Target, anthocyanidin 3-O-glucosyltransferase from lamiids: MVSHLHIGVLAFPFGTHAAPLLALVRRLSASAPNTRFSFFNSSVSNSSLSNERVSDSYGDIRAYDVWDGTPEGFSGSHFEAVGLFLNASPDNFEKAIGEAEEETGMKICCLVTDAFLWFGGDLAAKRGIPWVPFWTAASCSLSVHVYTDEILNAVGSTG

Starting design, a 64-residue minibinder: SDYVDFAVKEDDPKVFAFAPPGSSDEDAQVKLLLLIFENPEELRKKLNRKKTSKGGWDFYRVEI

The site combined a target strand, around W131 to P133, with a neighboring helix carrying L24, R27 and L28. The binder's second strand ran alongside that target strand. Its first helix laid L33, L34 and F37 against the largely hydrophobic surface around target L28, while binder E26 and D27 formed salt bridges with target R27.

Every structure and binding outcome here was predicted from a model of the interface, and none was measured. Each round edited the best design so far, called the parent.

## Round 1: L33→F

L33→F, in the binder's first helix, decreased predicted affinity. Leucine had nestled against target L24, L28 and V132, whereas the phenylalanine variant could not be placed reliably on the target. Both side chains are hydrophobic, so the larger, rigid ring may have been a poor match in shape. The parent kept L33.

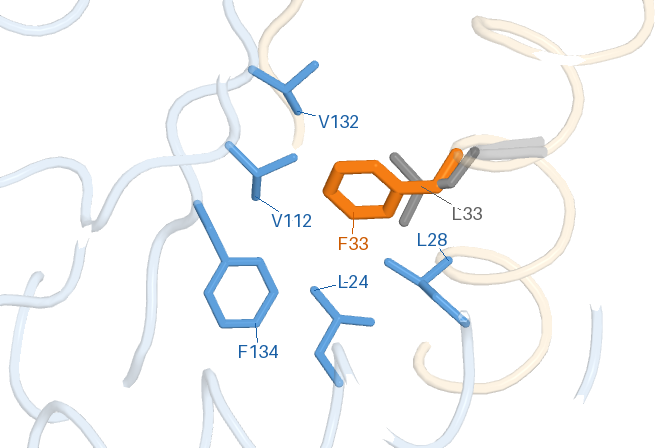
Binder L33→F, with the old side chain in gray, the new one in orange, and target L24, L28, V112, V132 and F134 in blue. Each close-up shows one of several predicted models, with close polar atoms joined by dashes; the text goes by what most predictions agree on, which may be fewer bonds.

## Round 2: A19→G

With A19→G in the second strand, predicted affinity increased greatly. Alanine had only grazed target C140, and glycine made similarly faint contact with target F134 and W135. The gains lay nearby: binder F18 formed a backbone hydrogen bond with target W135, and binder V15 packed against target P133, although binder E26 lost its packing against target R27. Removing the methyl group, or freeing the backbone, probably let the strands pair more closely. This design became the parent.

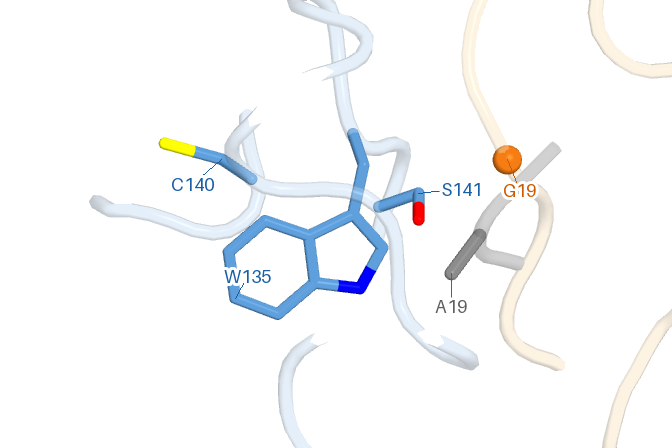
Binder A19→G beside target W135, C140 and S141.

## Round 3: F16→M, F18→L and F59→M

Combining F16→M and F18→L in the second strand with F59→M in the fourth sharply decreased predicted affinity. In the parent, F16 had made a backbone hydrogen bond with target W131, and F59 had rested on target V146. Binder F18 had packed against target V132 and F134 while its backbone paired with target P133 and W135.

The variant had no dependable modeled position and was dropped. Losing aromatic surface may have weakened the interface or the binder's own fold, but this round could not assign blame to any one edit.

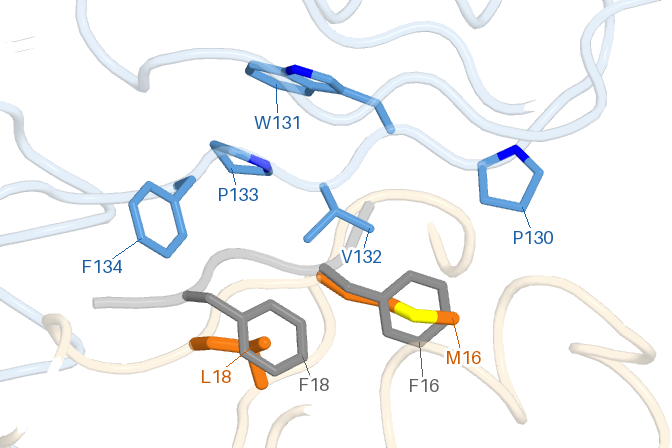
Binder F16→M and F18→L along target P130 to F134.

## Round 4: K54→A

K54→A, in the third strand, left predicted affinity about the same. Lysine had packed against target E150 and formed a salt bridge with it, while alanine found no lasting contact. The ion pair apparently contributed little, as often happens when water competes for the charges. The parent was retained.

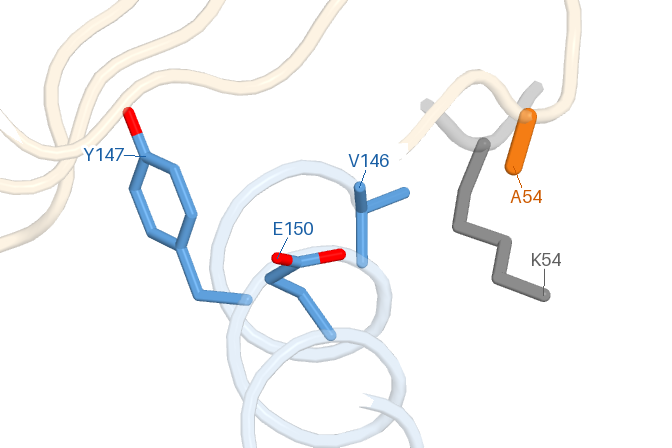
Binder K54→A near target V146, Y147 and E150.

## Round 5: L34→E

A large decrease in predicted affinity followed L34→E in the first helix. Leucine had lain against target L28 and S31, and with glutamate no trustworthy arrangement of the complex emerged. Burying a carboxylate against a leucine means stripping away water with little compensation, which could explain the loss. Binder L34 stayed.

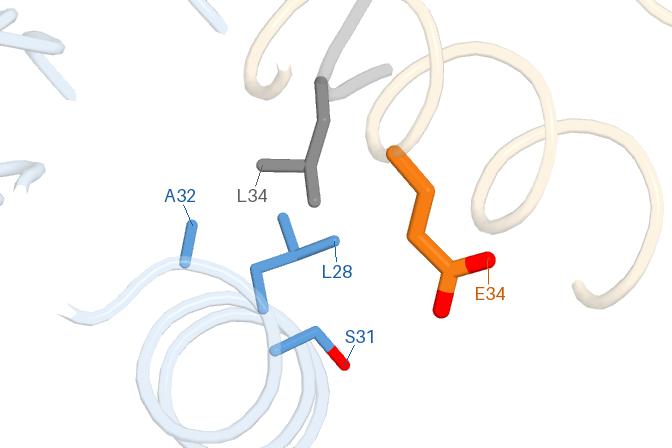
Binder L34→E with target L28, S31 and A32.

## Round 6: G19→E

G19→E, in the second strand, decreased predicted affinity. Where glycine had brushed target F134 and W135, glutamate reached only lightly toward target L142 and S143. Binder F18 lost its backbone hydrogen bonds with target P133 and W135, and binder V15 lost its packing against target P133. New packing between binder K14 and target G128 seemingly could not make up for this. In this parent, glutamate appeared to disturb the strand pairing without gaining a firm hold of its own, and it was not kept.

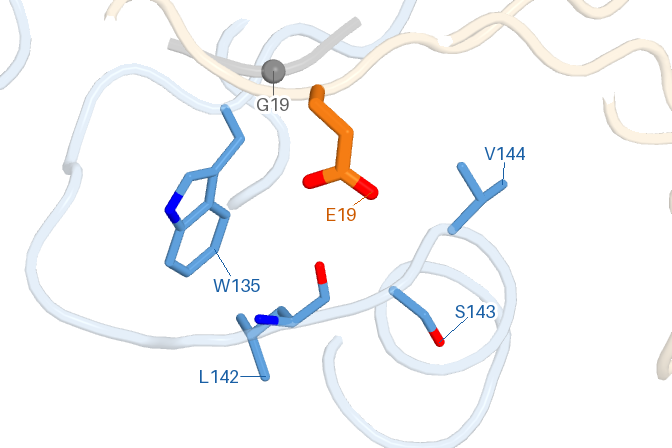
Binder G19→E near target W135, L142, S143 and V144.

## Round 7: P20→L

Predicted affinity held roughly steady after P20→L in the second strand. Proline had contacted target W135, T136 and S141, while leucine, with the binder repositioned, met target W135 and V155. Binder E38 gained packing against target L5, and binder P21 lost its contact with target F134. The gains and losses seemed to cancel, and the parent stood.

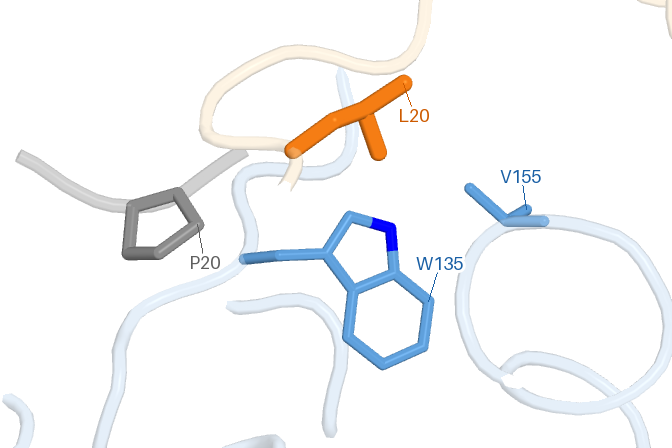
Binder P20→L with target W135 and V155, the old binder superimposed on the new pose.

## Round 8: K54→R

K54→R, in the third strand, made no appreciable difference to predicted affinity. Arginine preserved the positive charge but not the salt bridge to target E150, and it only skimmed target Y147. Elsewhere, binder E38 picked up contact with target L5. As with alanine, the result suggested that the bridge was dispensable. The parent kept lysine.

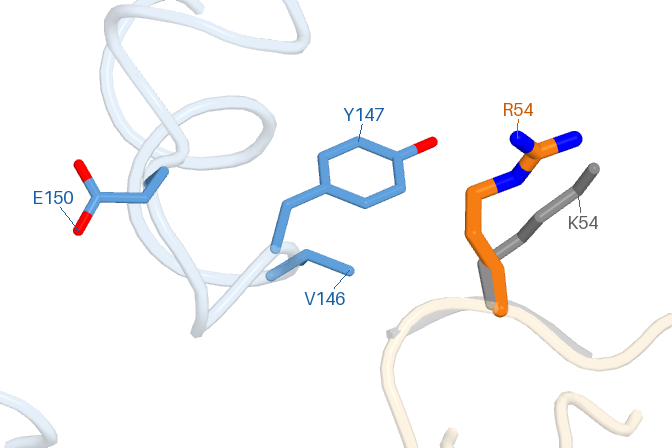
Binder K54→R beside target V146, Y147 and E150.

## Round 9: A7→I

Predicted affinity decreased with A7→I in the first strand. Alanine had scarcely reached target L142, and the larger isoleucine packed against target I151. However, contact was lost between binder V15 and target P133, and between binder P20 and target W135. The added bulk may have made a peripheral contact at the expense of the second strand's fit. The edit was discarded.

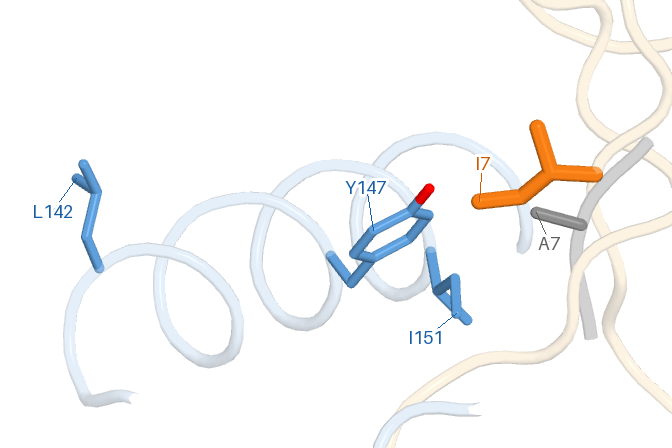
Binder A7→I with target L142, Y147 and I151.

## Round 10: K14→R

K14→R, in the loop before the second strand, greatly decreased predicted affinity. Lysine had hydrogen-bonded to the backbone of target G128, packed against target P130 and paired its own backbone with target W131. The arginine variant's placement was too uncertain to interpret. Since the charge was unchanged, the broader guanidinium group may have fitted poorly at the start of the strand. The parent was left as it was.

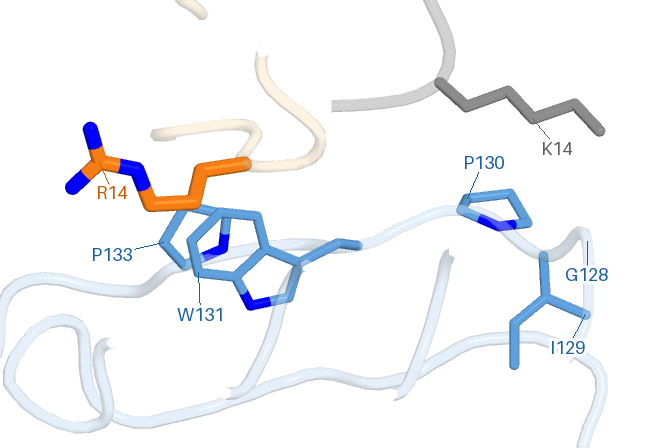
Binder K14→R near target G128, I129, P130 and W131, the variant superimposed on the earlier design's pose.

## Round 11: D27→Q

D27→Q, in the first helix, brought a steep decrease in predicted affinity. Aspartate had formed a salt bridge with target R27, and the variant with neutral, longer glutamine yielded no convincing bound arrangement. This charge pair seemed to matter far more than the one at binder position 54, perhaps because it helped locate the helix beside the hydrophobic patch. Binder D27 was retained.

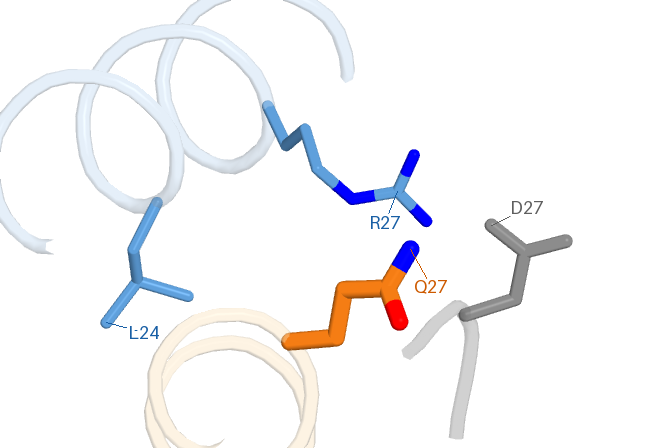
Binder D27→Q with target L24 and R27, the variant overlaid on the earlier design's pose.

## Round 12: K14→N, F16→W and P20→L

Together, K14→N in the loop and F16→W and P20→L in the second strand increased predicted affinity. Binder N14 gave up the hydrogen bond to target G128 but kept the packing against target P130 and the backbone pairing with target W131. Binder W16 preserved its position's backbone bond to target W131. As the binder shifted, its L20 retained only a light touch on target W135, without proline's contacts to target T136 and S141, and its P21 left target F134.

These contacts did not explain the gain. P20→L alone had been neutral, which pointed to the other edits or to the combination. All three were carried forward in the new parent.

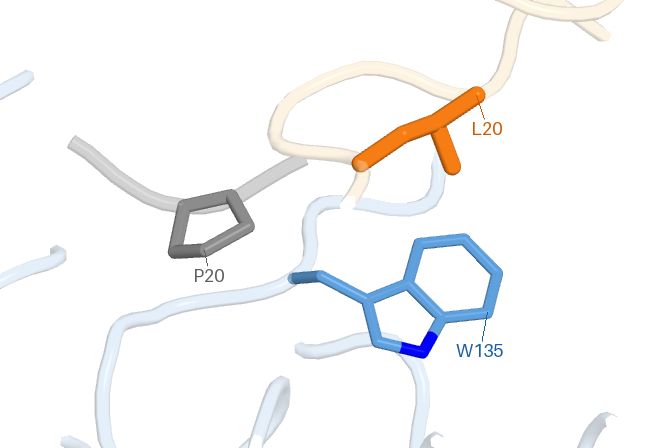
Binder P20→L beside target W135, the old binder overlaid on the new pose.

## Round 13: G19→A

Restoring the second strand's original alanine with G19→A decreased predicted affinity by a wide margin. Alanine packed against target W135, which glycine had merely brushed, and the binder moved. Binder L33 gained contact with target V132, as did binder I36 and P40 with target P130. However, binder F18 lost its backbone bond to target P133 and its packing against target F134, and binder V15 came away from target P133. As in round 2, alanine seemed to hinder close strand pairing, and the parent kept glycine.

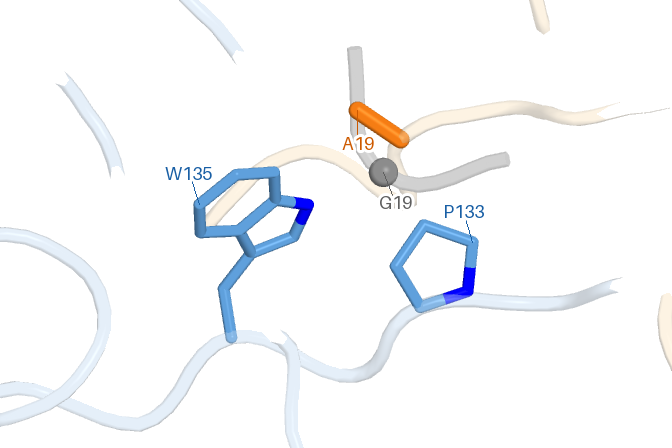
Binder G19→A with target P133 and W135, the old binder superimposed on the new pose.

## Round 14: V30→A

Predicted affinity decreased sharply with V30→A in the first helix. Alanine still contacted target R27 and L28, just as valine had, so the contact partners did not account for the loss. The smaller side chain probably filled the space less completely and buried less hydrophobic surface. Valine stayed.

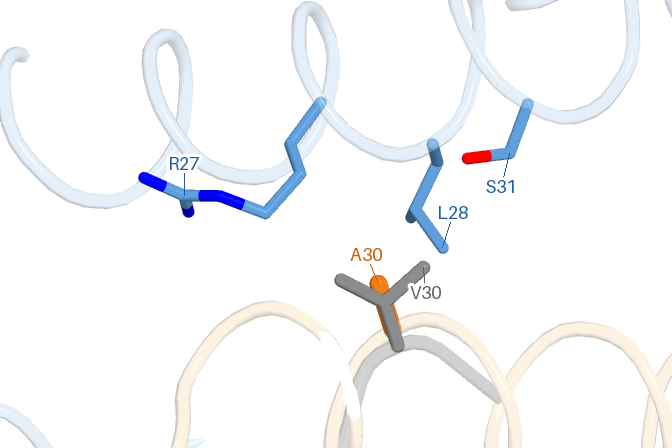
Binder V30→A with target R27, L28 and S31.

## Round 15: E26→P, L34→I and E38→K

The first-helix edits E26→P, L34→I and E38→K together produced a large decrease in predicted affinity. Proline still touched target R27 but could not keep glutamate's salt bridge. Isoleucine only grazed target L28 and A32, where leucine had packed against these and target S31, and lysine loosened the contact with target L5.

The binder shifted, bringing its I36 against target V132 while losing the packing of its V15 on target P133 and the backbone bond from its F18 to target W135. A poorer helix fit may thus have spread to the strand, though no single edit could be held responsible. None was kept.

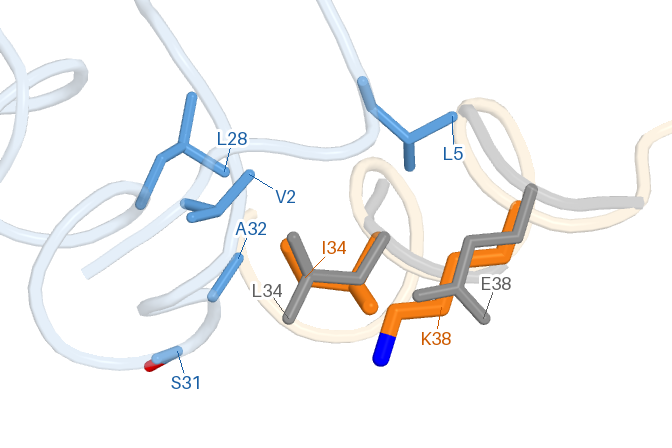
Binder L34→I and E38→K with target V2, L5, L28, S31 and A32.

## Round 16: G19→E

G19→E, now made in a parent carrying N14, W16 and L20, increased predicted affinity. In place of glycine's faint contacts with target F134 and W135, glutamate packed against target L142 and S143 and hydrogen-bonded to their backbone and to the serine side chain. Backbone amides and a hydroxyl are good partners for a carboxylate. The binder also shifted, so that its L20 packed against target L24 and F134 and formed a backbone hydrogen bond with target W135.

The edit that had cost strand pairing in round 6 now extended it. Presumably the round 12 edits allowed a position in which glutamate could reach its partners without pulling the strands apart. This design became the parent.

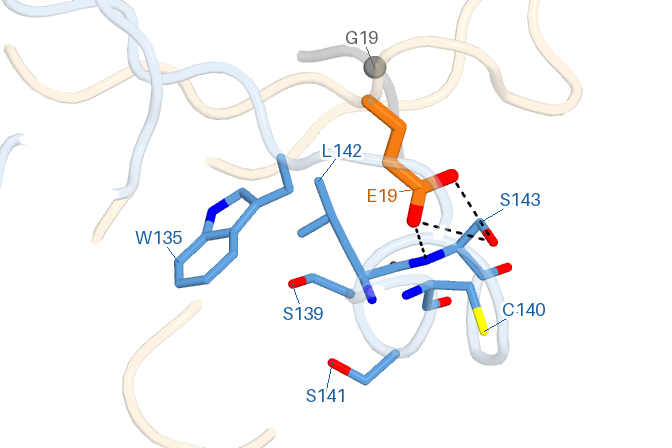
Binder G19→E with target W135 and S139 to S143, the old binder overlaid on the new pose.

## Round 17: F18→L

On its own, F18→L in the second strand greatly decreased predicted affinity. Phenylalanine had packed against target V132 and F134, with backbone bonds to target P133 and W135, while leucine made only glancing contact with target V132, P133 and W135. As the binder moved, its W16 and I36 met target P130 and its L33 met target V132, but its N14, V15 and E19 lost interactions with target P130, P133 and L142, respectively.

The aromatic ring therefore seemed to anchor the whole strand, and its removal may also have contributed in round 3. The parent kept F18.

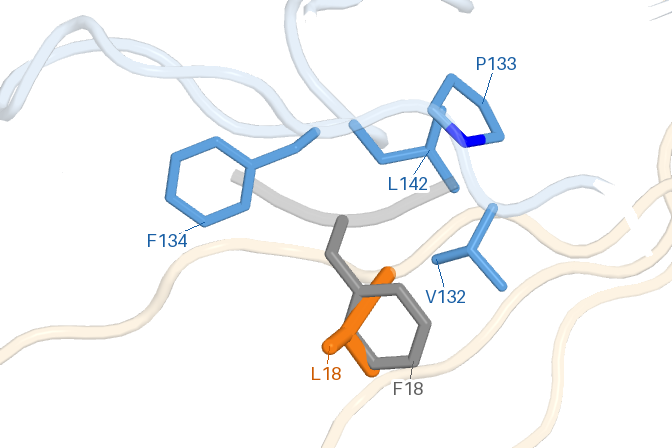
Binder F18→L with target V132, P133, F134 and L142.

## Round 18: K54→A

Predicted affinity was essentially unchanged by K54→A in the third strand. In this parent, lysine only brushed target H145, and alanine did no more with target V146. There was apparently little to lose at this position, and the edit was not adopted.

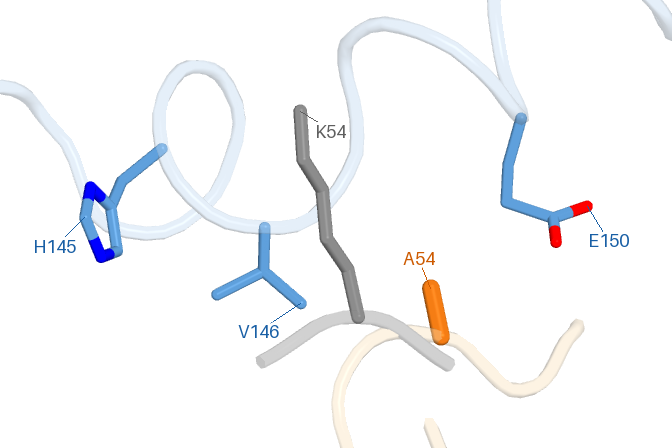
Binder K54→A near target H145, V146 and E150.

## Round 19: A17→M

A17→M, in the second strand, left predicted affinity about level. Alanine had lightly touched target P133, W135 and L142, and methionine packed more fully against the first two. The binder shifted, however, and its E19 and F59 lost their hold on target L142. Better packing in one place seemed to be offset in another, and the parent remained.

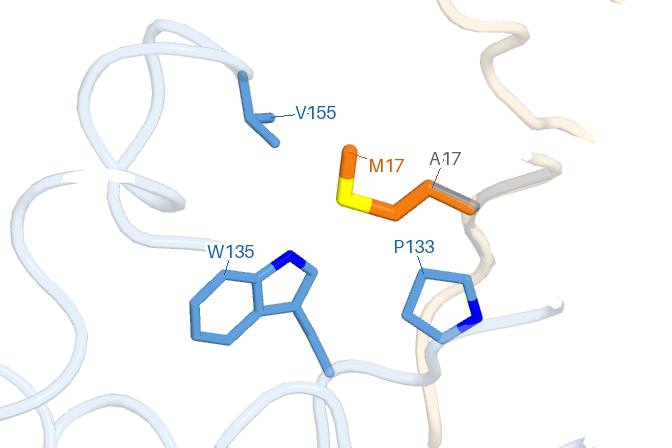
Binder A17→M with target P133, W135 and V155, the old binder superimposed on the new pose.

## The final design and what the target favored

The best design came from round 16. It differed from the start by K14→N, F16→W, A19→E and P20→L, and had a confidently modeled interface and much higher predicted affinity.

Final design: SDYVDFAVKEDDPNVWAFELPGSSDEDAQVKLLLLIFENPEELRKKLNRKKTSKGGWDFYRVEI

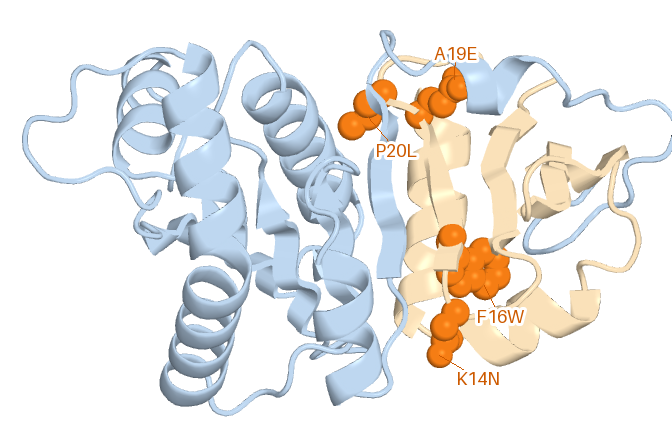
The whole final complex, with the target in pale blue, the binder in pale orange and the side chains that differ from the start as orange spheres.

The predictions favored a binder whose residues 14 to 20 paired backbone to backbone with target W131 to A137, with aromatic binder F18 seated against target V132 and F134. At binder position 19, glycine was consistently preferred to alanine. Glutamate did better still, but only alongside N14, W16 and L20, where it hydrogen-bonded to target L142 and S143. In that arrangement, hydrophobic binder L20 lay against target L21, L24 and F134.

On the binder's first helix, the predictions favored well-fitted aliphatic side chains at V30, L33 and L34 around target L28, next to an acidic D27 facing target R27. Binder E26 shared that charge pairing and binder F37 packed broadly into the hydrophobic surface, though E26 was never edited alone and F37 never at all. Binder position 54 tolerated alanine or arginine, and position 17 accepted methionine.

The changes to avoid, according to the predictions, were a ring at binder position 33, a negative charge at 34, a smaller side chain at 30, loss of the acid at 27 or the ring at 18, arginine at 14 and isoleucine at 7. New contacts generally failed to raise predicted affinity when they came at the cost of the strand pairing.